Designing a Minibinder for an H-Type Lectin Domain

The target is an H-type lectin domain-containing protein from Roseobacteraceae, and the sequence used here may be a single domain of it. The site consists mostly of strands, with a few loop residues, and mixes nonpolar side chains with polar and charged ones. The starting binder, 76 residues long, meets it with helices 1 and 3. Every structure and binding effect described here is computed, and none is measured.

Target sequence: MRNTTFRSQRTGVAQGDVEVFSEFDSGGSMWTGSGGRERRLNVRFDHPFRAIPAVQVTASLMDMHQDTAHRSELVAENISETGFDVVFRTWSDSRVARVRAAWMAIGDLPFEDDWDVE

Starting binder sequence: SDERRRLFIIIFLAAWQEASQLPFDSLEEMKEFFYEEFLSNAEQLGVEFSEEELEEAKELGAEALRFEFARQAANQ

Co-folded model of the target and the binder:
């Protein structure tokens, strides 16, 4: 049985979750500040893809103050064969206590060196 | 082909995104939702996957969703 790959191509899935930030207790600027604000985490794959994978991030927890507008952008950026950045942005008077993100990357795995007798 | 493979990946990720945004009572319900979305997304793009490709989507999906389901439970 194959390791969840197509016979002619090797597809891999990498997935995980990250705490992008938690700033309620610390009083960090995502919770206490205003204006454009960003938090960025670099994610490294355990094993590189052969080509740039497709990456999706989703909020698994987003803890926002109930009295301000909910302004959020959660994206993957700088996607490469070795990793990507999880990026959260907010702006204006939004107050954000913490954010966790789930992510998935799917793409081609490196070819094993298979010799073709043809 | 490379094009079928890229379509498989796009369709797979879209279904995972949809499943990851919703709560489910069980992993089996989450898997069922994922597979139905996979099929629906394929139909919308006019892609007819082979039986082997559909089985691969189920197998990859089951592993990805087992991880995602456990992650959601830990965040409860």
């Amino acid at each position: 049985m194959r390791n969840t790959t197509f016979r002619s191509q090797r597809t891999g899935v990498a997935q995980g979750d990250v705490e992008v930030f938690s700033e309620f207790d610390s009083g960090g600027s995502m919770w206490t500040g205003s204006g454009g604000r960003e938090r960025r985490l670099n994610v490294r794959f355990d094993h590189p893809f052969r080509a740039i994978p497709a990456v999706q991030v989703t909020a698994s927890l987003m803890d926002m103050h109930q009295d301000t507008a909910h302004r959020s952008e959660l994206v993957a950026e700088n996607i490469s064969e070795t990793g990507f950045d999880v990026v959260f942005r907010t702006w204006s008077d939004s107050r954000v206590a913490r954010v966790r993100a789930a992510w998935m990357a799917i793409g081609d795995l490196p070819f094993e060196d298979d010799w073709d007798v043809e | 082909s490379d094009e079928r493979r890229r379509l498989f990946i796009i369709i797979f990720l879209a279904a995972w995104q949809e499943a990851s945004q919703l709560p489910f009572d069980s992993l089996e319900e989450m898997k069922e939702f994922f597979y139905e979305e996979f099929l629906s997304n394929a139909e919308q793009l006019g892609v007819e996957f082979s039986e082997e490709e559909l089985e691969e989507a189920k197998e990859l999906g089951a592993e990805a969703l087992r991880f995602e389901f456990a992650r959601q439970a830990a965040n409860q």

Each design changes the incumbent, meaning the best binder so far, and is compared with it. Residues belong to the binder unless marked as the target's.

E53K reverses the charge of a helix 3 residue that has no lasting contact with the target. True or false: this design is predicted to bind less tightly than the incumbent.

Result: False; predicted binding is roughly equal. K53 only grazes target T11, so its charge probably matters little. The incumbent stays.

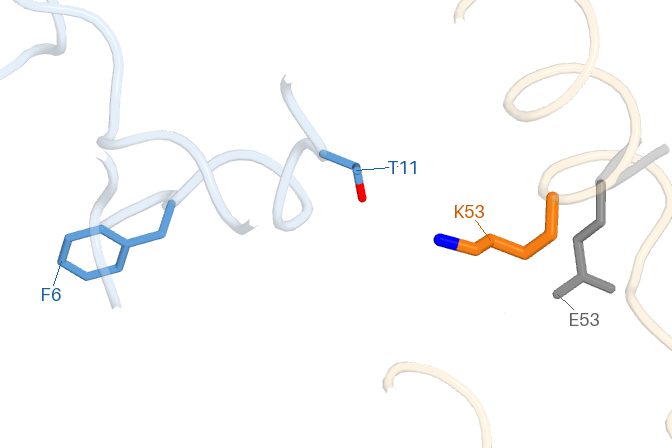
E53K beside target F6 and T11, with the old side chain gray, the new one orange and target residues blue. The close-ups each come from a single predicted structure, whose polar contacts are dashed; only those that persist from model to model count as bonds in the text.

A64T enlarges a helix 3 residue that makes a backbone hydrogen bond to target Q15. How would you evaluate its effect on affinity?

Result: Predicted affinity decreases, and the model cannot place the binder reliably. A branched side chain may crowd this close approach. The change is dropped.

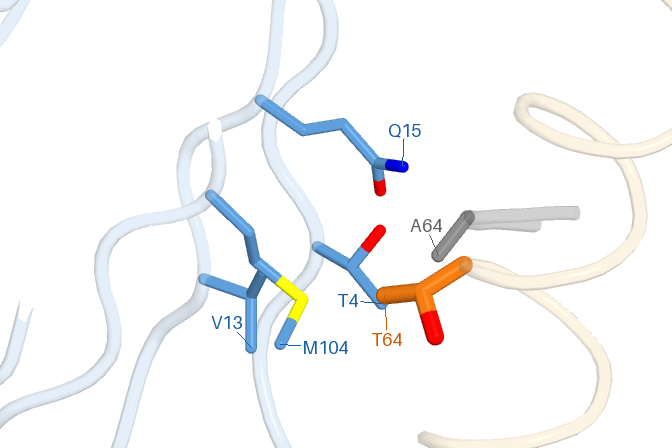
A64T with target T4, V13, Q15 and M104.

E56S shortens a helix 3 glutamate that rests against target F6. Can you tell how binding shifts, if at all?

Result: In the prediction, it hardly shifts. Serine keeps no stable hold on the target, suggesting that the F6 contact adds little in this design. The incumbent stands.

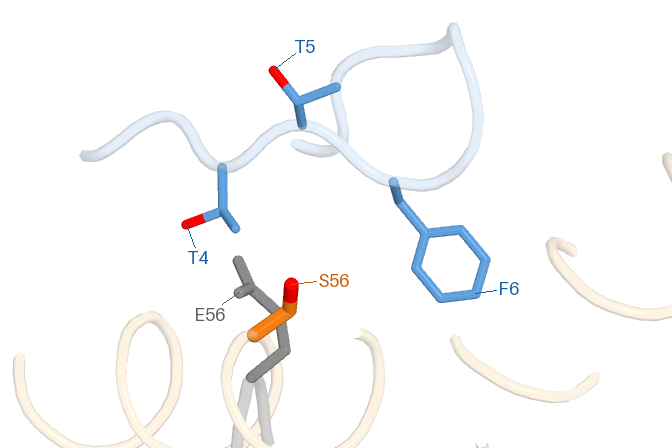
E56S with target T4, T5 and F6.

I9L moves the branch point of a helix 1 side chain lying against target I106. Does it raise, lower or preserve binding?

Result: It raises predicted binding greatly. L9 reaches both I106 and G107 on the target. Elsewhere, R6 gains a hydrogen bond to the backbone of target I52, and L60 meets target V13. Leucine's shape and its preference for helices may seat the binder better. This design becomes the incumbent.

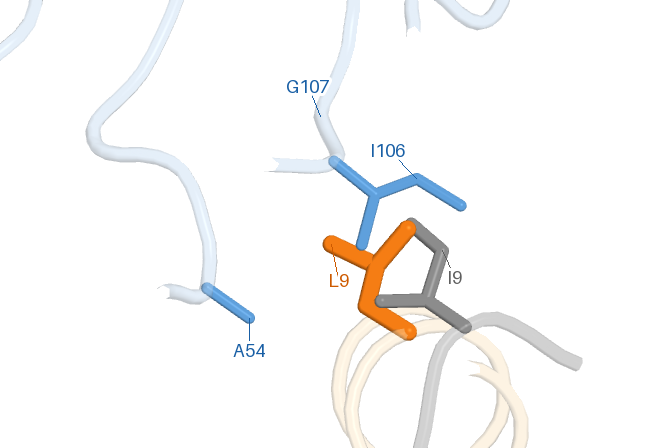
I9L with target A54, I106 and G107.

E56L puts a nonpolar side chain in place of the glutamate, which now hydrogen bonds to target T11. Does it damage the interface?

Result: Yes, predicted binding suffers. Leucine only brushes target T11 and cannot supply that hydrogen bond, a likely cause of the loss. E56 stays.

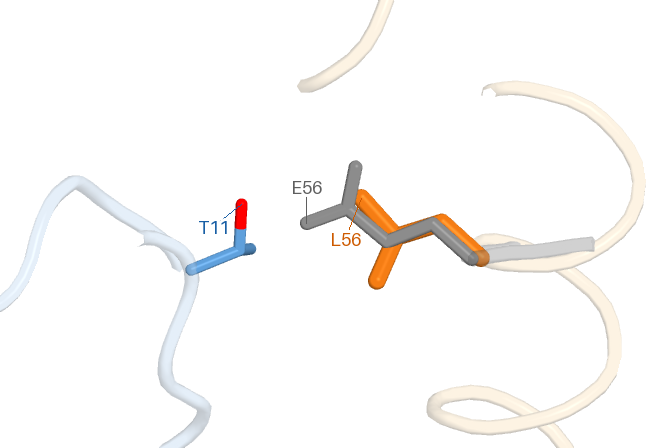
E56L with target T11.

W16V shrinks a helix 1 residue that covers target Q56, T58, A102, W103 and M104. True or false: this design is predicted to bind less tightly than the incumbent.

Result: True, and by a wide margin. No dependable binding arrangement emerges. Valine is presumably too small to cover the surface that tryptophan spans, and it is discarded.

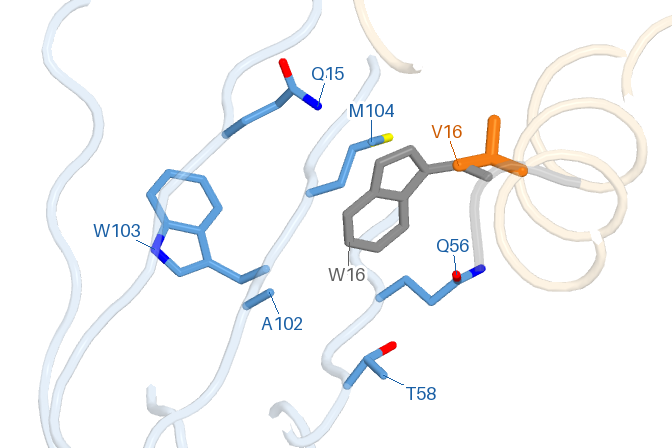
W16V with target Q15, Q56, T58, A102, W103 and M104.

R6W/I10L changes two helix 1 residues. R6 touches target A54 and hydrogen bonds to the backbone of target I52, while I10 has no persistent contact. What is the effect on affinity?

Result: Predicted affinity increases. W6 lies against target P53 and A54, L10 skims target A54, and L60 gains contact with target T4. Covering this nonpolar patch may outweigh the lost hydrogen bond, though neither change can be credited alone. Both enter the incumbent.

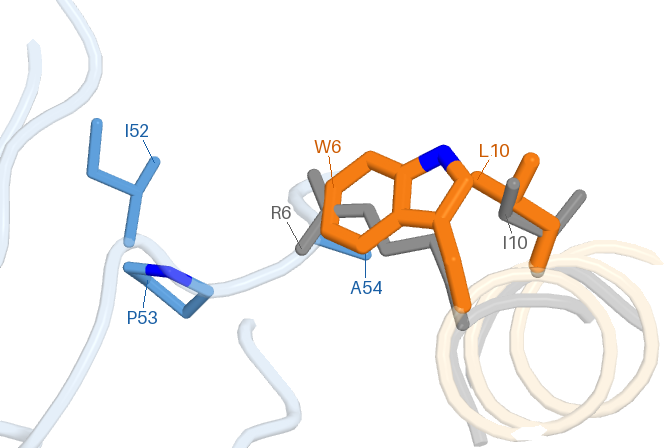
R6W/I10L with target I52, P53 and A54.

L13D introduces a charge in helix 1, where leucine contacts target A54, V55, Q56, M104 and I106. Which way does binding shift, if at all?

Result: The prediction shifts sharply downward, and the binder's placement becomes uncertain. Burying a carboxylate among mostly nonpolar neighbors probably strips away its water with little in return. The incumbent stays.

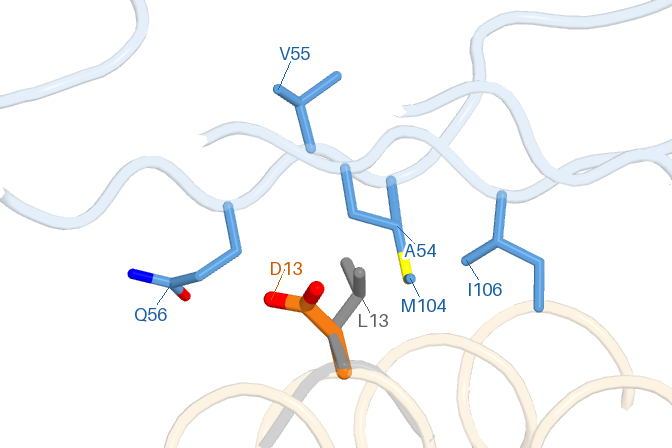
L13D laid onto the earlier design's pose, with target A54, V55, Q56, M104 and I106.

W16F puts a smaller aromatic ring in place of the tryptophan spanning target Q56, T58 and A102 through M104. Is binding raised, lowered or preserved?

Result: Predicted binding is lowered. F16 retains only target M104. L13 also loses target I106, and hydrogen bonds from Q21 to target T58 and from E52 to target Q9 disappear. The full breadth of tryptophan seems to matter, and W16 remains.

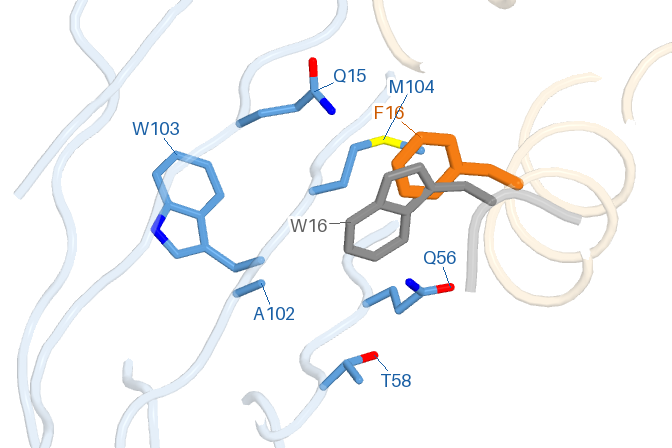
W16F with target Q15, Q56, T58, A102, W103 and M104.

E56D shortens the glutamate that touches target F6 and hydrogen bonds to target T11, while keeping its charge. Would you expect this to damage the interface?

Result: Yes, binding is predicted to suffer. D56 still meets target F6 but loses the hydrogen bond, and L60 leaves target T4. Aspartate probably lacks the reach. Serine's earlier tolerance fits this reading, since that incumbent had no such bond to lose. E56 is kept.

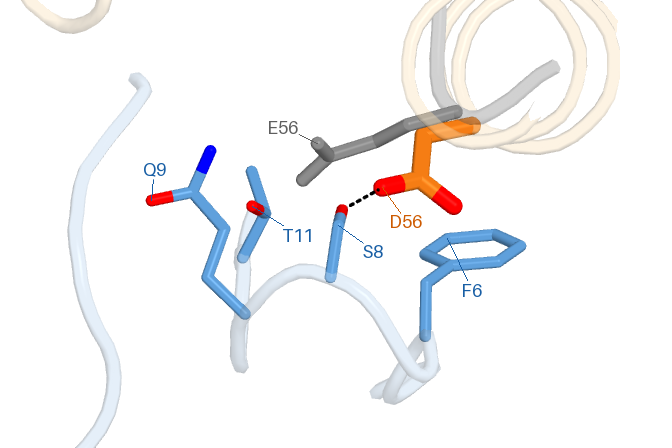
E56D with target F6, S8, Q9 and T11.

E59R reverses the charge of a helix 3 residue touching target F6. True or false: this design is predicted to bind less tightly than the incumbent.

Result: False; predicted binding is about equal. R59 finds no lasting partner, while E52, E56 and L60 lose contacts with target Q9, F6 and V13, respectively. These losses do not explain the even outcome. The incumbent stands.

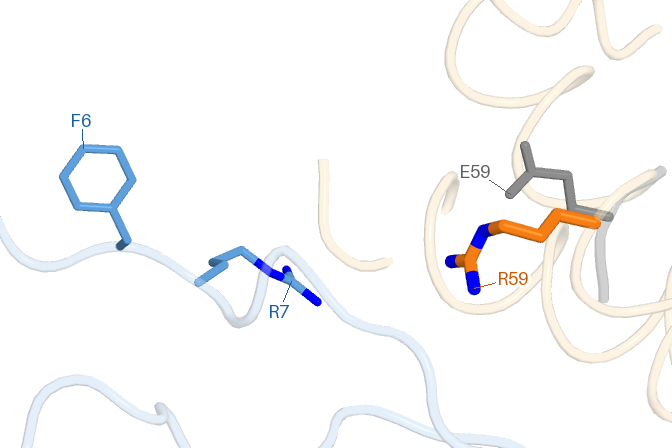
E59R with target F6 and R7.

L13A trims the leucine that sits against target A54, V55, Q56, M104 and I106 to a methyl group. How would you judge its effect on affinity?

Result: Predicted affinity increases, although A13 touches only target Q56. Q17 gains a hydrogen bond to the backbone of target V57, S20 meets target T58, and E56 adds packing against target T11, while Q21 loses its bond to target T58. A small, uncharged side chain may let helix 1 settle closer. This design becomes the incumbent.

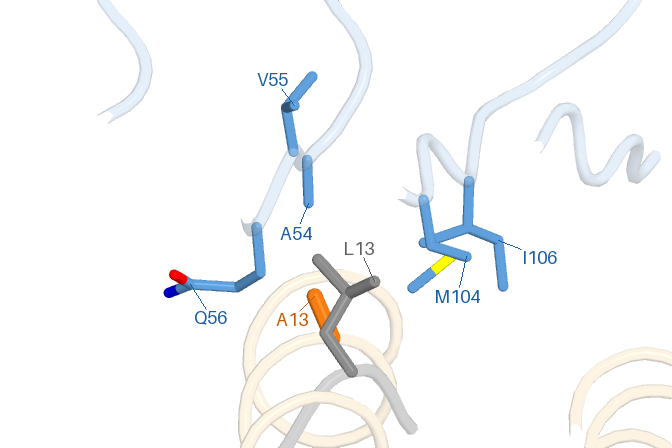
L13A with target A54, V55, Q56, M104 and I106.

A13V/W16F enlarges the alanine touching target Q56 and shrinks the tryptophan over target Q56, T58 and A102 through M104. How does binding shift, if at all?

Result: It is predicted to shift downward. V13 contacts target A54 and Q56, and F16 contacts target Q56 and M104. Q17 loses its hydrogen bonds to target Q56 and V57, and S20 leaves target T58. W16F was unfavorable alone, so valine evidently does not rescue it, but valine's own effect is unknown. Neither change is kept.

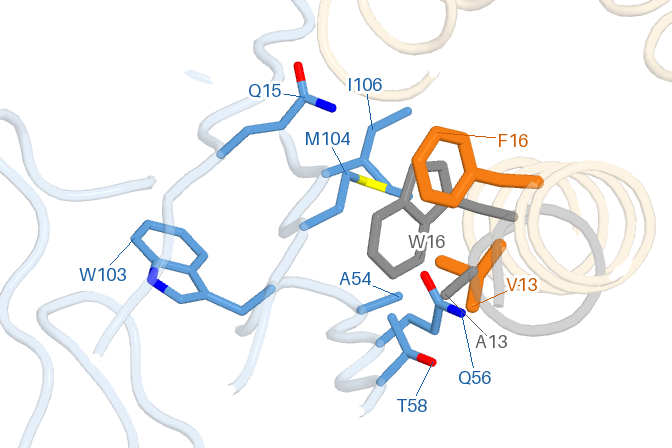
A13V/W16F with target Q15, A54, Q56, T58, W103, M104 and I106.

A64W places a bulky ring at the alanine that makes the backbone hydrogen bond to target Q15. Does it raise, lower or preserve binding?

Result: It lowers predicted binding severely, leaving no trustworthy model of the complex. Together with threonine's milder loss, this suggests there is little spare room here. A64 stays.

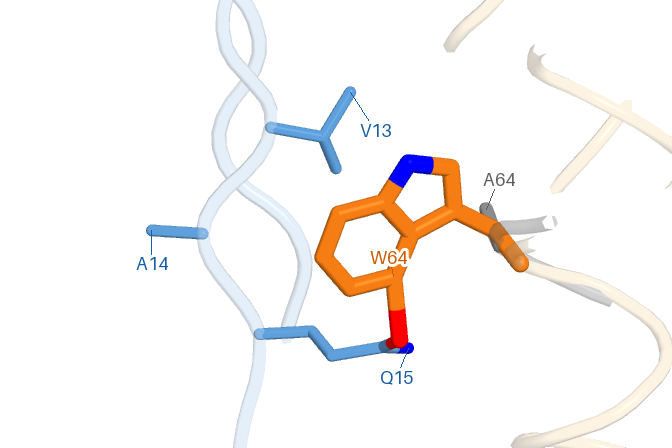
A64W with target V13, A14 and Q15.

R71L replaces a helix 3 arginine that touches target A102 and forms a salt bridge with target D17. Does this harm the interface?

Result: No, binding is predicted to hold. L71 touches target D17 without a salt bridge, and F12, E56 and E59 lose packing against target V13, T11 and F6, respectively. Perhaps water competes with the charge pair and limits its worth. The incumbent remains.

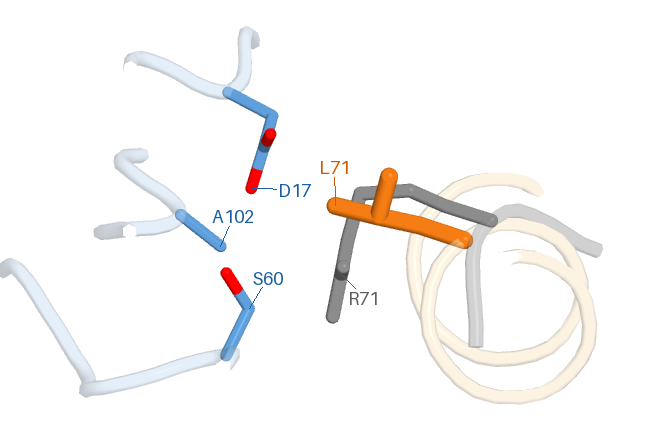
R71L with target D17, S60 and A102.

R5Y replaces a helix 1 arginine that hydrogen bonds to target T11 and forms a salt bridge with target D108. True or false: this design is predicted to bind less tightly than the incumbent.

Result: False; predicted binding is much the same. Y5 keeps a hydrogen bond to target T11 and lies against target Q9. This may offset the lost salt bridge and the packing that E56, E59 and L60 lose against target T11, F6 and V13, respectively. The incumbent stays.

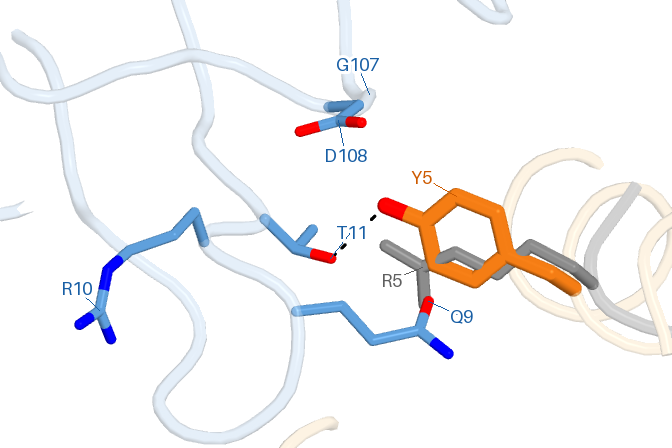
R5Y with target Q9, R10, T11, G107 and D108.

The best design carries R6W/I9L/I10L/L13A. It is predicted to bind far better than the starting binder, and its interface is modelled with confidence.

Final binder sequence: SDERRWLFLLIFAAAWQEASQLPFDSLEEMKEFFYEEFLSNAEQLGVEFSEEELEEAKELGAEALRFEFARQAANQ

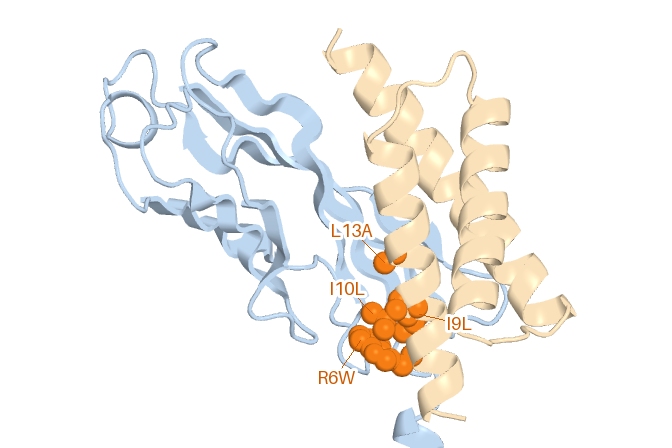
The final complex, with the target pale blue, the binder pale orange and side chains that differ from the start as orange spheres.

The predictions favor a binder whose helix 1 fits closely over the target's strands. They call for tryptophan at binder position 16, across target Q56, T58 and A102 through M104, and leucine at 9, against target I106 and G107. They prefer alanine at 13 and support the W6/L10 pair near target P53 and A54. On helix 3, they favor alanine at 64, beside target Q15, and a glutamate at 56 that can hydrogen bond to target T11.

F12, Q17, L60 and F67 also line the modelled interface but are never varied. Positions 5, 53, 59 and 71 tolerate the replacements tried, even where a salt bridge is lost. The changes the predictions argue against are a smaller side chain at 16, a negative charge at 13, added bulk at 64 and replacements at 56 that give up its hydrogen bond.